# A minibinder against a Frankia FHA domain protein

The target is an FHA domain-containing protein from Frankia, and the sequence used may cover just one domain.

Target sequence: MRTRSWAAEVAPDRAYFDRGDDGSAVFPANAASRLIPLTGARSLIGRRSRSLSISPRIDLSLDPEDTGVSRSHAVLDHPPGGPLTVTDLGSSNGTRLGDDLKLLVKGVAVELADGDRLYLGSWTRITFHAR

The site consists mostly of loops rich in serine and arginine, beside strands that offer hydrophobic side chains. An 80-residue minibinder meets it mainly through its first helix and an acidic loop.

Starting binder: QNLYSVEELKVLLYMLFPQILENLGIEDDDDDDDEVSKETLLKIYNSPKLKKFLKKEGFSDAKYKAFKKMLAEILKKNFQ

The two are predicted to dock like this:
Amino acid sequence: MRTRSWAAEVAPDRAYFDRGDDGSAVFPANAASRLIPLTGARSLIGRRSRSLSISPRIDLSLDPEDTGVSRSHAVLDHPPGGPLTVTDLGSSNGTRLGDDLKLLVKGVAVELADGDRLYLGSWTRITFHAR
Amino acid sequence: QNLYSVEELKVLLYMLFPQILENLGIEDDDDDDDEVSKETLLKIYNSPKLKKFLKKEGFSDAKYKAFKKMLAEILKKNFQ
Repeated sequence: MRTRSWAAEVAPDRAYFDRGDDGSAVFPANAASRLIPLTGARSLIGRRSRSLSISPRIDLSLDPEDTGVSRSHAVLDHPPGGPLTVTDLGSSNGTRLGDDLKLLVKGVAVELADGDRLYLGSWTRITFHAR
Repeated sequence: QNLYSVEELKVLLYMLFPQILENLGIEDDDDDDDEVSKETLLKIYNSPKLKKFLKKEGFSDAKYKAFKKMLAEILKKNFQ
């Protein structure tokens, strides 16, 4: 039986941080990458909401927190047998794809391939791996 | 009949939140807030545009009513 699954590798990215403005953001010195399996058909990217009792699958409010990431930042759709797509949900700082940091259009789903990278917040890179 | 879990409806609120604000013409606080404010939820709950927006997103009448009930419960319980 062949199944397709995805995982998201979340890591701080120094080059992305350095290309951004020099605001008050601080690069996380001790952060390691996290590998997050994408289960089900849909995964939220953002920061948790205590008032709504919701934690996104890719939660950038965990240590280290990236405060440049919106609480309701983006959604990944990965239905079984279908493509992986990302949609920016109206984030304040945007969602960027690839090394040229192309800004995604709010509300428009974009298909992702194995090895594609998203950049968001002050320092966050998410790399997608097909199994 | 109540075919919709509150948890599913909260996820929908979370996912649609920026689009709800934009389409209802509601300005939110700065993006450095970690929590959804009571004032913003009240504006969403009371907006005459909410039903039209949710129907455009594919909500049935039953799903819309459940969503409104979920908003009312959040406003009642989480912001006392």

Every structure and binding effect here is predicted by computer, with nothing measured. Mutations are always in the binder, and the residues they contact belong to the target. Each mutant is built on the best design so far and compared with it, and only improvements are carried forward.

## Helix 1 and the acidic loop

V11L+Y14K changes two helix 1 residues. Val11 rests on target Leu44, while Tyr14 lies against Leu44, Ser49, Ile54, Arg71 and Ser72 and makes backbone hydrogen bonds. Under this pair, predicted affinity falls sharply. No reliable complex emerges. A lysine near Arg71 may be repelled, though either mutation could be responsible.

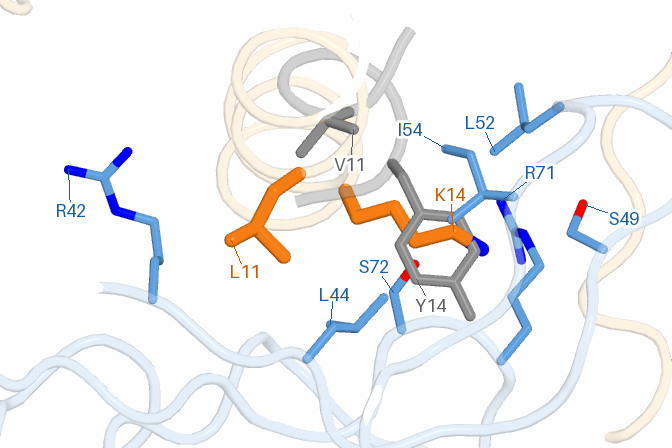
V11L+Y14K near target Leu44, Ile54 and Arg71, with old side chains gray, new ones orange and target residues blue. Here and below, any dashes link polar atoms that lie close in one sampled model; some don't hold up in repeat predictions, and the text doesn't count them.

P18V+D34S replaces Pro18, which has no steady partner, and loop residue Asp34, which forms a salt bridge with target Arg47. Predicted binding stays about level. Val18 grazes Leu89 and Gly90, and the Ser34 backbone hydrogen-bonds to Arg71. New contacts from binder Asp32 may offset the lost bridge.

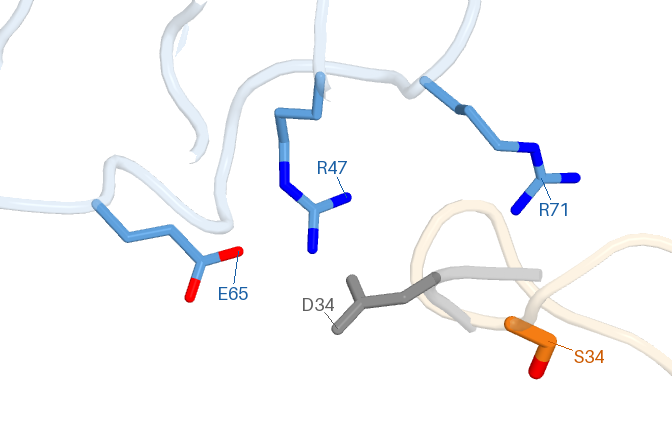
D34S beside target Arg47, Glu65 and Arg71.

L13P+V36L alters two residues that lean on target Leu52, with Val36 also bonding to Ser51 through its backbone. This variant is predicted to be a far worse binder than the starting design. Its placement becomes uncertain, plausibly because proline disrupts helix 1, although V36L is not tested alone.

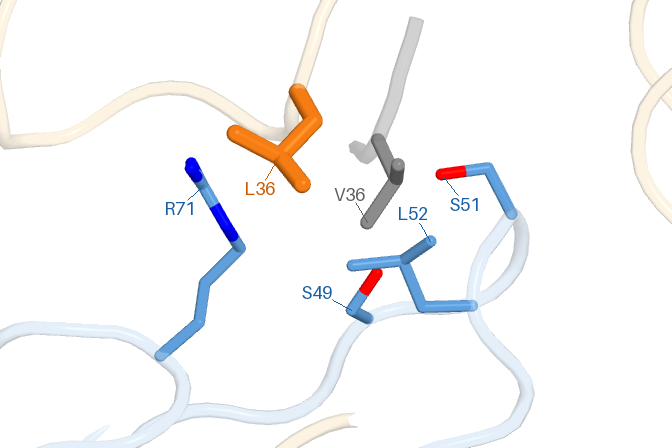
V36L near target Ser51 and Leu52.

## Helix 1 against the loops at target Ser72 and Gly90

P18N changes only the proline that lacks a steady partner. Under P18N, modelled affinity moves upward, and this becomes the best design so far. Asn18 hydrogen-bonds to the target backbone at Ser72, Leu89 and Gly90. A short amide can both donate and accept hydrogen bonds, which probably suits these exposed loops.

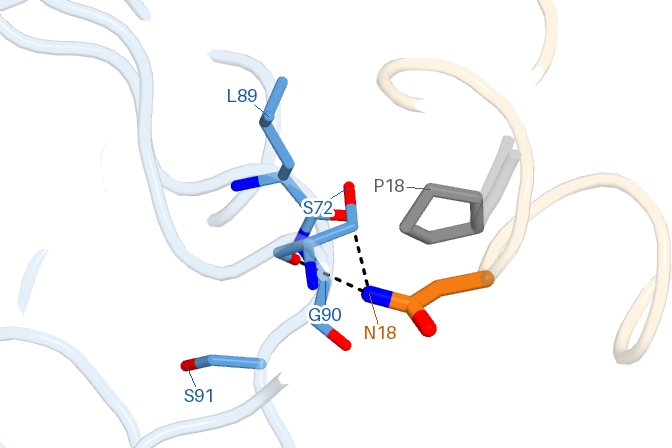
P18N among target Ser72, Leu89 and Gly90.

N18D+N78R replaces that asparagine and Asn78 in helix 4, which bonds to the backbone of target Ser51. Given both mutations, computed binding drops. Asp18 trades its backbone bonds for a salt bridge with Arg71, and Arg78 merely rests on Ser51. Either loss of hydrogen bonding could matter.

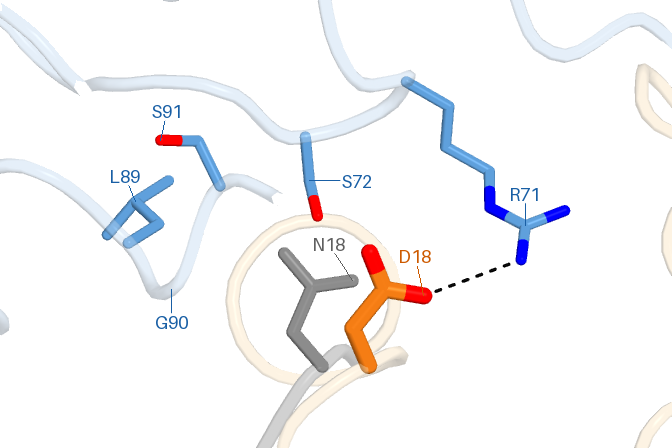
N18D near target Arg71, Ser72 and Gly90.

Y14E removes the ring lying among target Leu44, Ile54, Arg71 and Ser72. The mutant is expected to bind about as well as the best design so far. Glu14 keeps much of the packing and forms a salt bridge with Arg71, which may compensate for the ring and for bonds lost at binder Asn18.

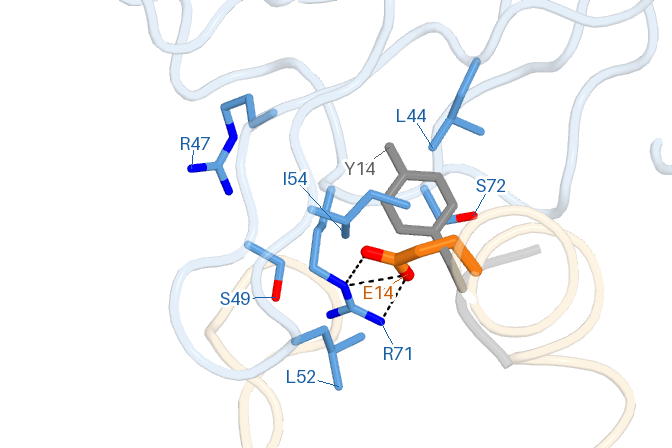
Y14E among target Leu44, Leu52, Ile54 and Arg71.

## Helix 2, helix 1 and the loop between them

F17L+L41Y changes Phe17 in helix 1 and Leu41 in helix 2, neither in steady contact with the target. Predicted affinity moves far upward, and both mutations are carried forward. Leu17 still has no firm partner, whereas Tyr41 packs against target Ser51 and hydrogen-bonds to it. The tyrosine's reach and hydroxyl offer a plausible explanation, but this pair cannot separate the two effects.

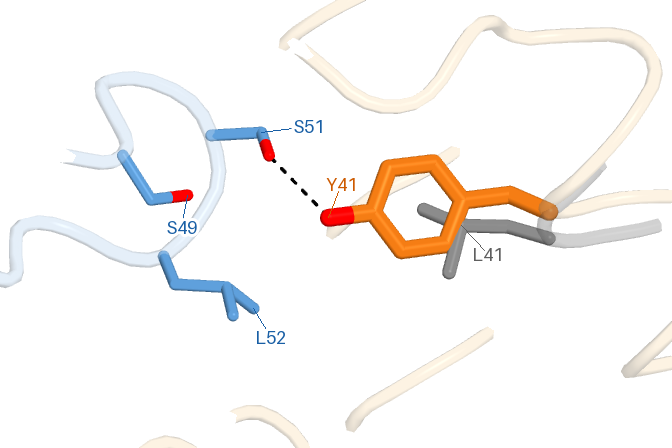
L41Y beside target Ser49, Ser51 and Leu52.

Y14S+E22Y replaces the extensively packed Tyr14 and Glu22, now in a salt bridge with target Lys106. Modelled binding drops steeply, and no convincing complex forms. Serine may be too short to supply the packing that tyrosine and glutamate provide, though the change at 22 could contribute.

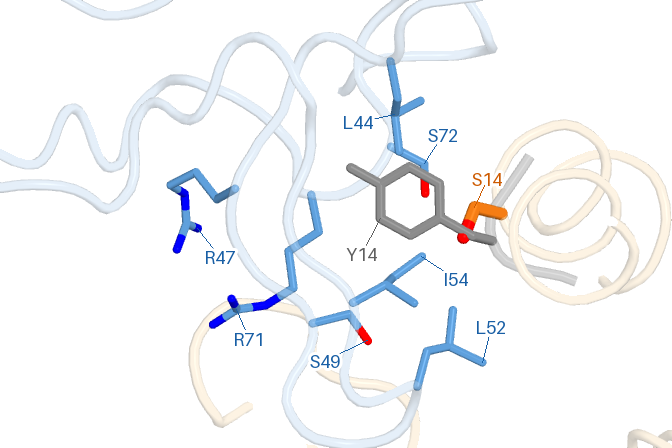
Y14S near target Leu44, Ile54, Arg71 and Ser72.

E35L+Y41F changes Glu35, hydrogen-bonded to target Arg50, Ser51 and Arg71, and Tyr41, bonded to Ser51. The variant is a worse predicted binder than the best design so far. Leu35 only leans on Arg71, and Phe41 has no steady contact. Removing polar groups from both positions probably leaves the Ser51 loop less well held.

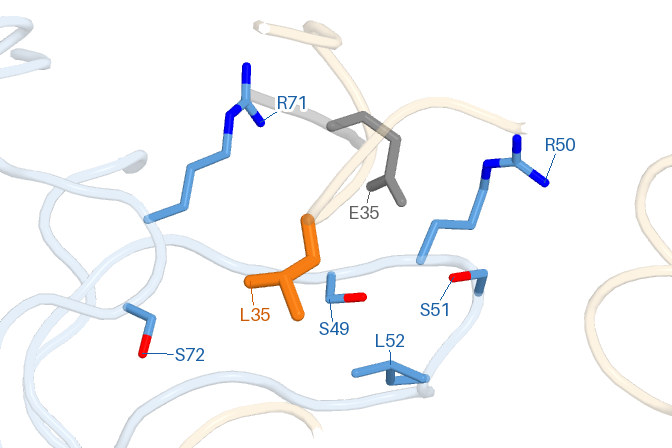
E35L near target Arg50, Ser51 and Arg71.

D34W replaces the aspartate that pairs with target Arg47 but sits near the like-charged Glu65. Computed affinity hardly moves. Trp34 lies against Arg47, Thr67 and Arg71 and hydrogen-bonds to Glu65, apparently an even exchange for the salt bridge.

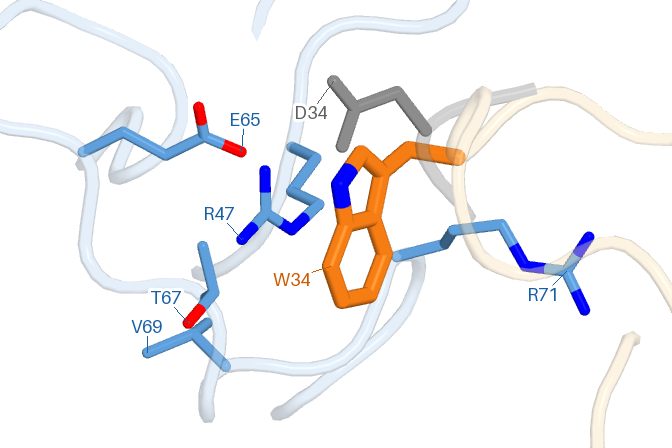
D34W among target Arg47, Glu65, Thr67 and Arg71.

E22K+Y41F reverses the charge facing target Lys106 and removes the hydroxyl bonded to Ser51. Predicted binding drops heavily. Lys22 finds no steady partner, Phe41 settles against Leu52, and binder Asn18 loses its bond to Ser72. The missing hydroxyl and charge repulsion are both possible causes.

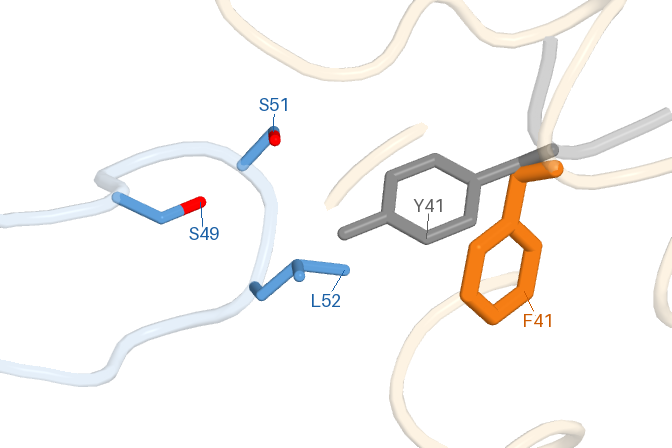
Y41F beside target Ser51 and Leu52.

N18K alone replaces the amide bonded to the backbone of target Ser72, Leu89 and Gly90. This mutant is modelled as a worse binder than the best design so far. Lys18 just brushes Leu89, Gly90 and Ser92, suggesting that a long, charged side chain cannot reproduce asparagine's close hydrogen bonding.

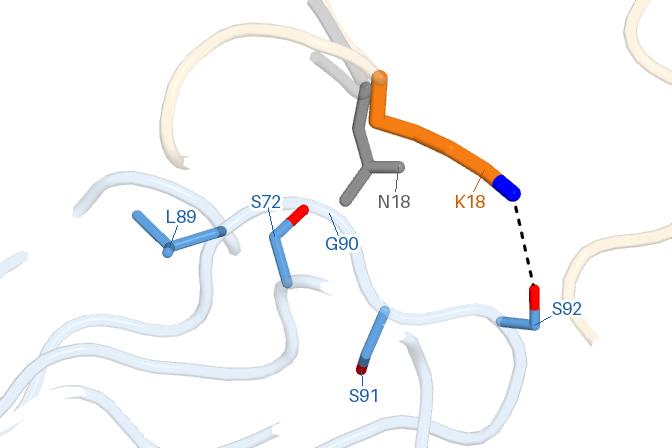
N18K near target Ser72, Leu89, Gly90 and Ser92.

L12E+Y41L changes Leu12, which has no steady contact, and Tyr41, which holds target Ser51. Expected affinity moves downward. Neither new residue engages the target, and binder Asn78 no longer packs against Ser51. Losing the tyrosine is the more evident explanation, although Glu12 could act indirectly.

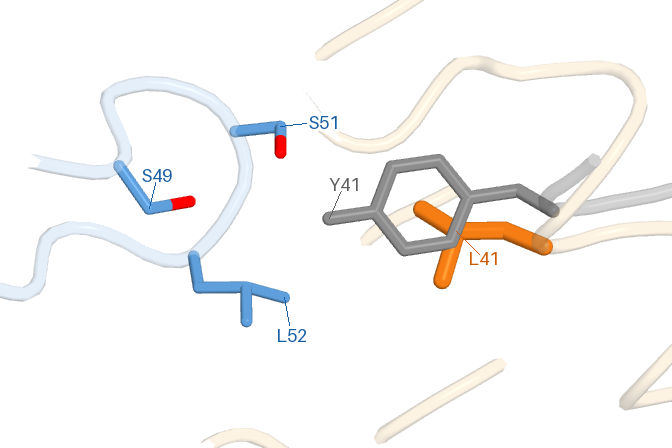
Y41L near target Ser51 and Leu52.

## The acidic loop against target Ser51 and Arg71

D28E+E35D lengthens Asp28, salt-bridged to target Arg71, and shortens Glu35, bonded to Arg50, Ser51 and Arg71. Predicted binding rises, making this the best design so far. Glu28 keeps its bridge, while Asp35 gives up Arg71, retains Arg50 and Ser51, and adds a hydrogen bond and packing at Ser49. The shorter acid may fit this loop more closely, but neither mutation is isolated.

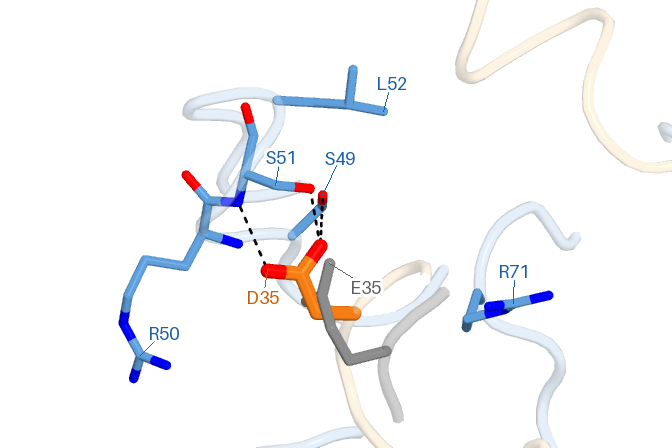
E35D beside target Ser49, Arg50 and Ser51.

N18F+D35E replaces Asn18, bonded to target Ser72, Leu89 and Gly90, and Asp35, bonded along Ser49 to Ser51. The variant is computed to bind less well than the best design so far. Phe18 rests on Gly90 without hydrogen bonds, and Glu35 misses Ser49. Both losses may contribute.

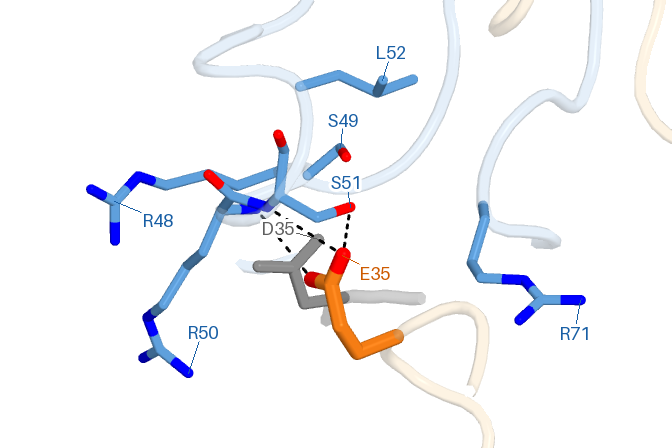
D35E beside target Ser49, Arg50 and Ser51.

D30E+D34G changes Asp30, which has no steady partner, and Asp34, paired with target Arg47. Modelled affinity is essentially unchanged. Glu30 forms a salt bridge with Arg71, and the Gly34 backbone bonds to the same arginine, perhaps balancing the loss at Arg47.

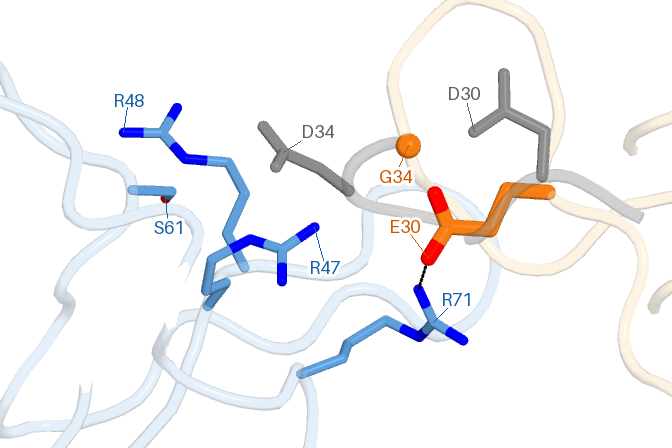
D30E+D34G near target Arg47 and Arg71.

## Along helix 1

L12E on its own changes a leucine with no steady target contact. Predicted binding stays level, and Glu12 also stays clear of the target. Although the background now differs, this points to Y41L as the costly half of L12E+Y41L.

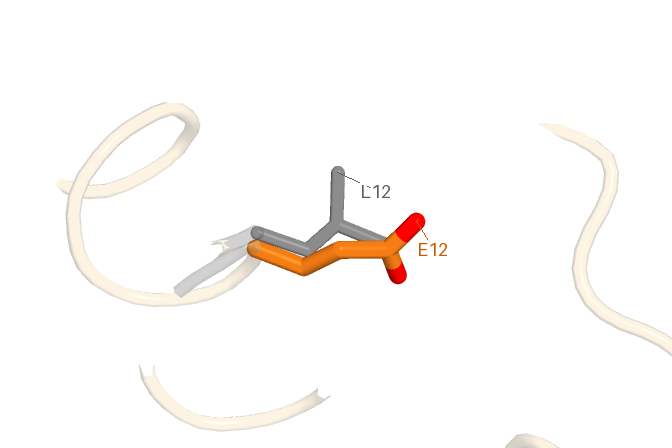
L12E, with no target residue close enough to be drawn.

L17I+E22R alters Leu17, which grazes target Arg71, and Glu22, paired with Lys106. The mutant is expected to bind about as well as the best design so far. Ile17 brushes Ser72 and Arg22 has no steady partner. The Lys106 bridge therefore seems dispensable, and charge reversal alone is a doubtful explanation for the E22K+Y41F result.

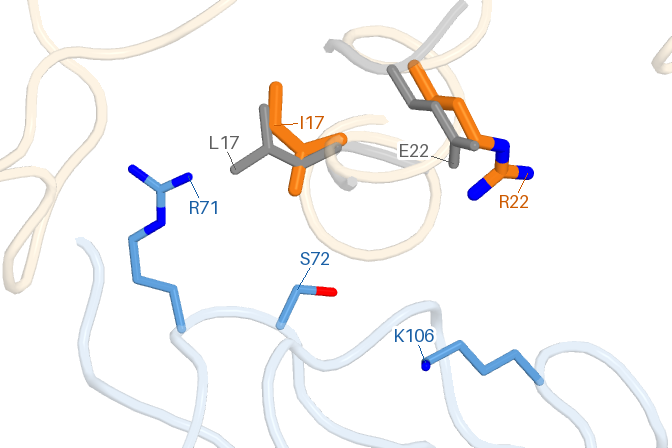
L17I+E22R near target Arg71, Ser72 and Lys106.

V11Y enlarges a valine that only skims target Ile54. Computed affinity barely moves. Tyr11 packs against Leu44 and Ile54, but binder Met15 loses contact with Arg42, so the changes may cancel.

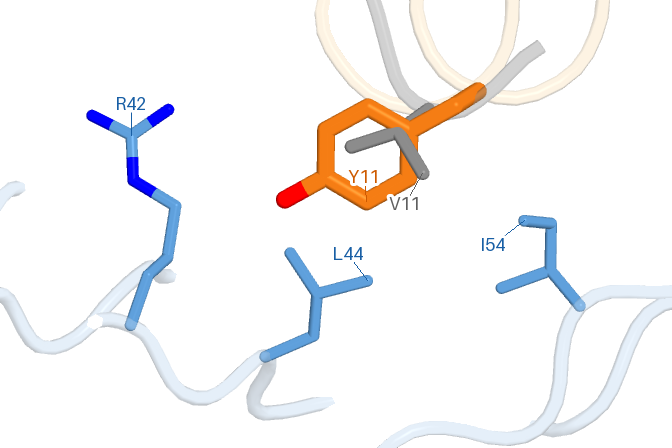
V11Y beside target Arg42, Leu44 and Ile54.

## The whole interface

The best design overall carries F17L+P18N+D28E+E35D+L41Y. It is predicted to bind far better than the starting design, with a confidently modelled interface.

Final binder: QNLYSVEELKVLLYMLLNQILENLGIEEDDDDDDDVSKETYLKIYNSPKLKKFLKKEGFSDAKYKAFKKMLAEILKKNFQ

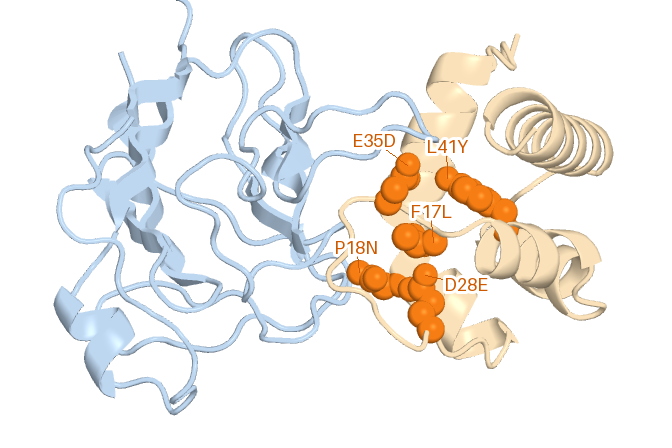
The final complex, with the target pale blue, the binder pale orange and side chains that differ from the start as orange spheres.

The predictions favor a binder that packs helix 1 against the target's hydrophobic patch and hydrogen-bonds to the surrounding loops. Binder Lys10 and Leu13 cover target Leu52, and Met15 covers Arg42, Leu44, Val75 and Leu89. Position 14 appears to need enough reach to pack near Leu44, Ile54 and Arg71, which tyrosine or glutamate supplies.

The clearest preference is for asparagine at binder position 18, facing the backbone of target Ser72, Leu89 and Gly90. Tyrosine at 41 is favored against Ser51, as every mutant that removes it has weaker predicted binding. Aspartate at 35, bonding along Ser49 to Ser51, is favored together with glutamate at 28 beside Arg71. Positions 11, 12 and 34 tolerate the most varied changes, and the salt bridges to target Arg47 and Lys106 look optional.

The predictions argue against lysine at 18 and the loss of the hydroxyl at 41. Less certainly, since they appear only in pairs, they also disfavor proline at 13, lysine or serine at 14, aspartate or phenylalanine at 18, and leucine at 35.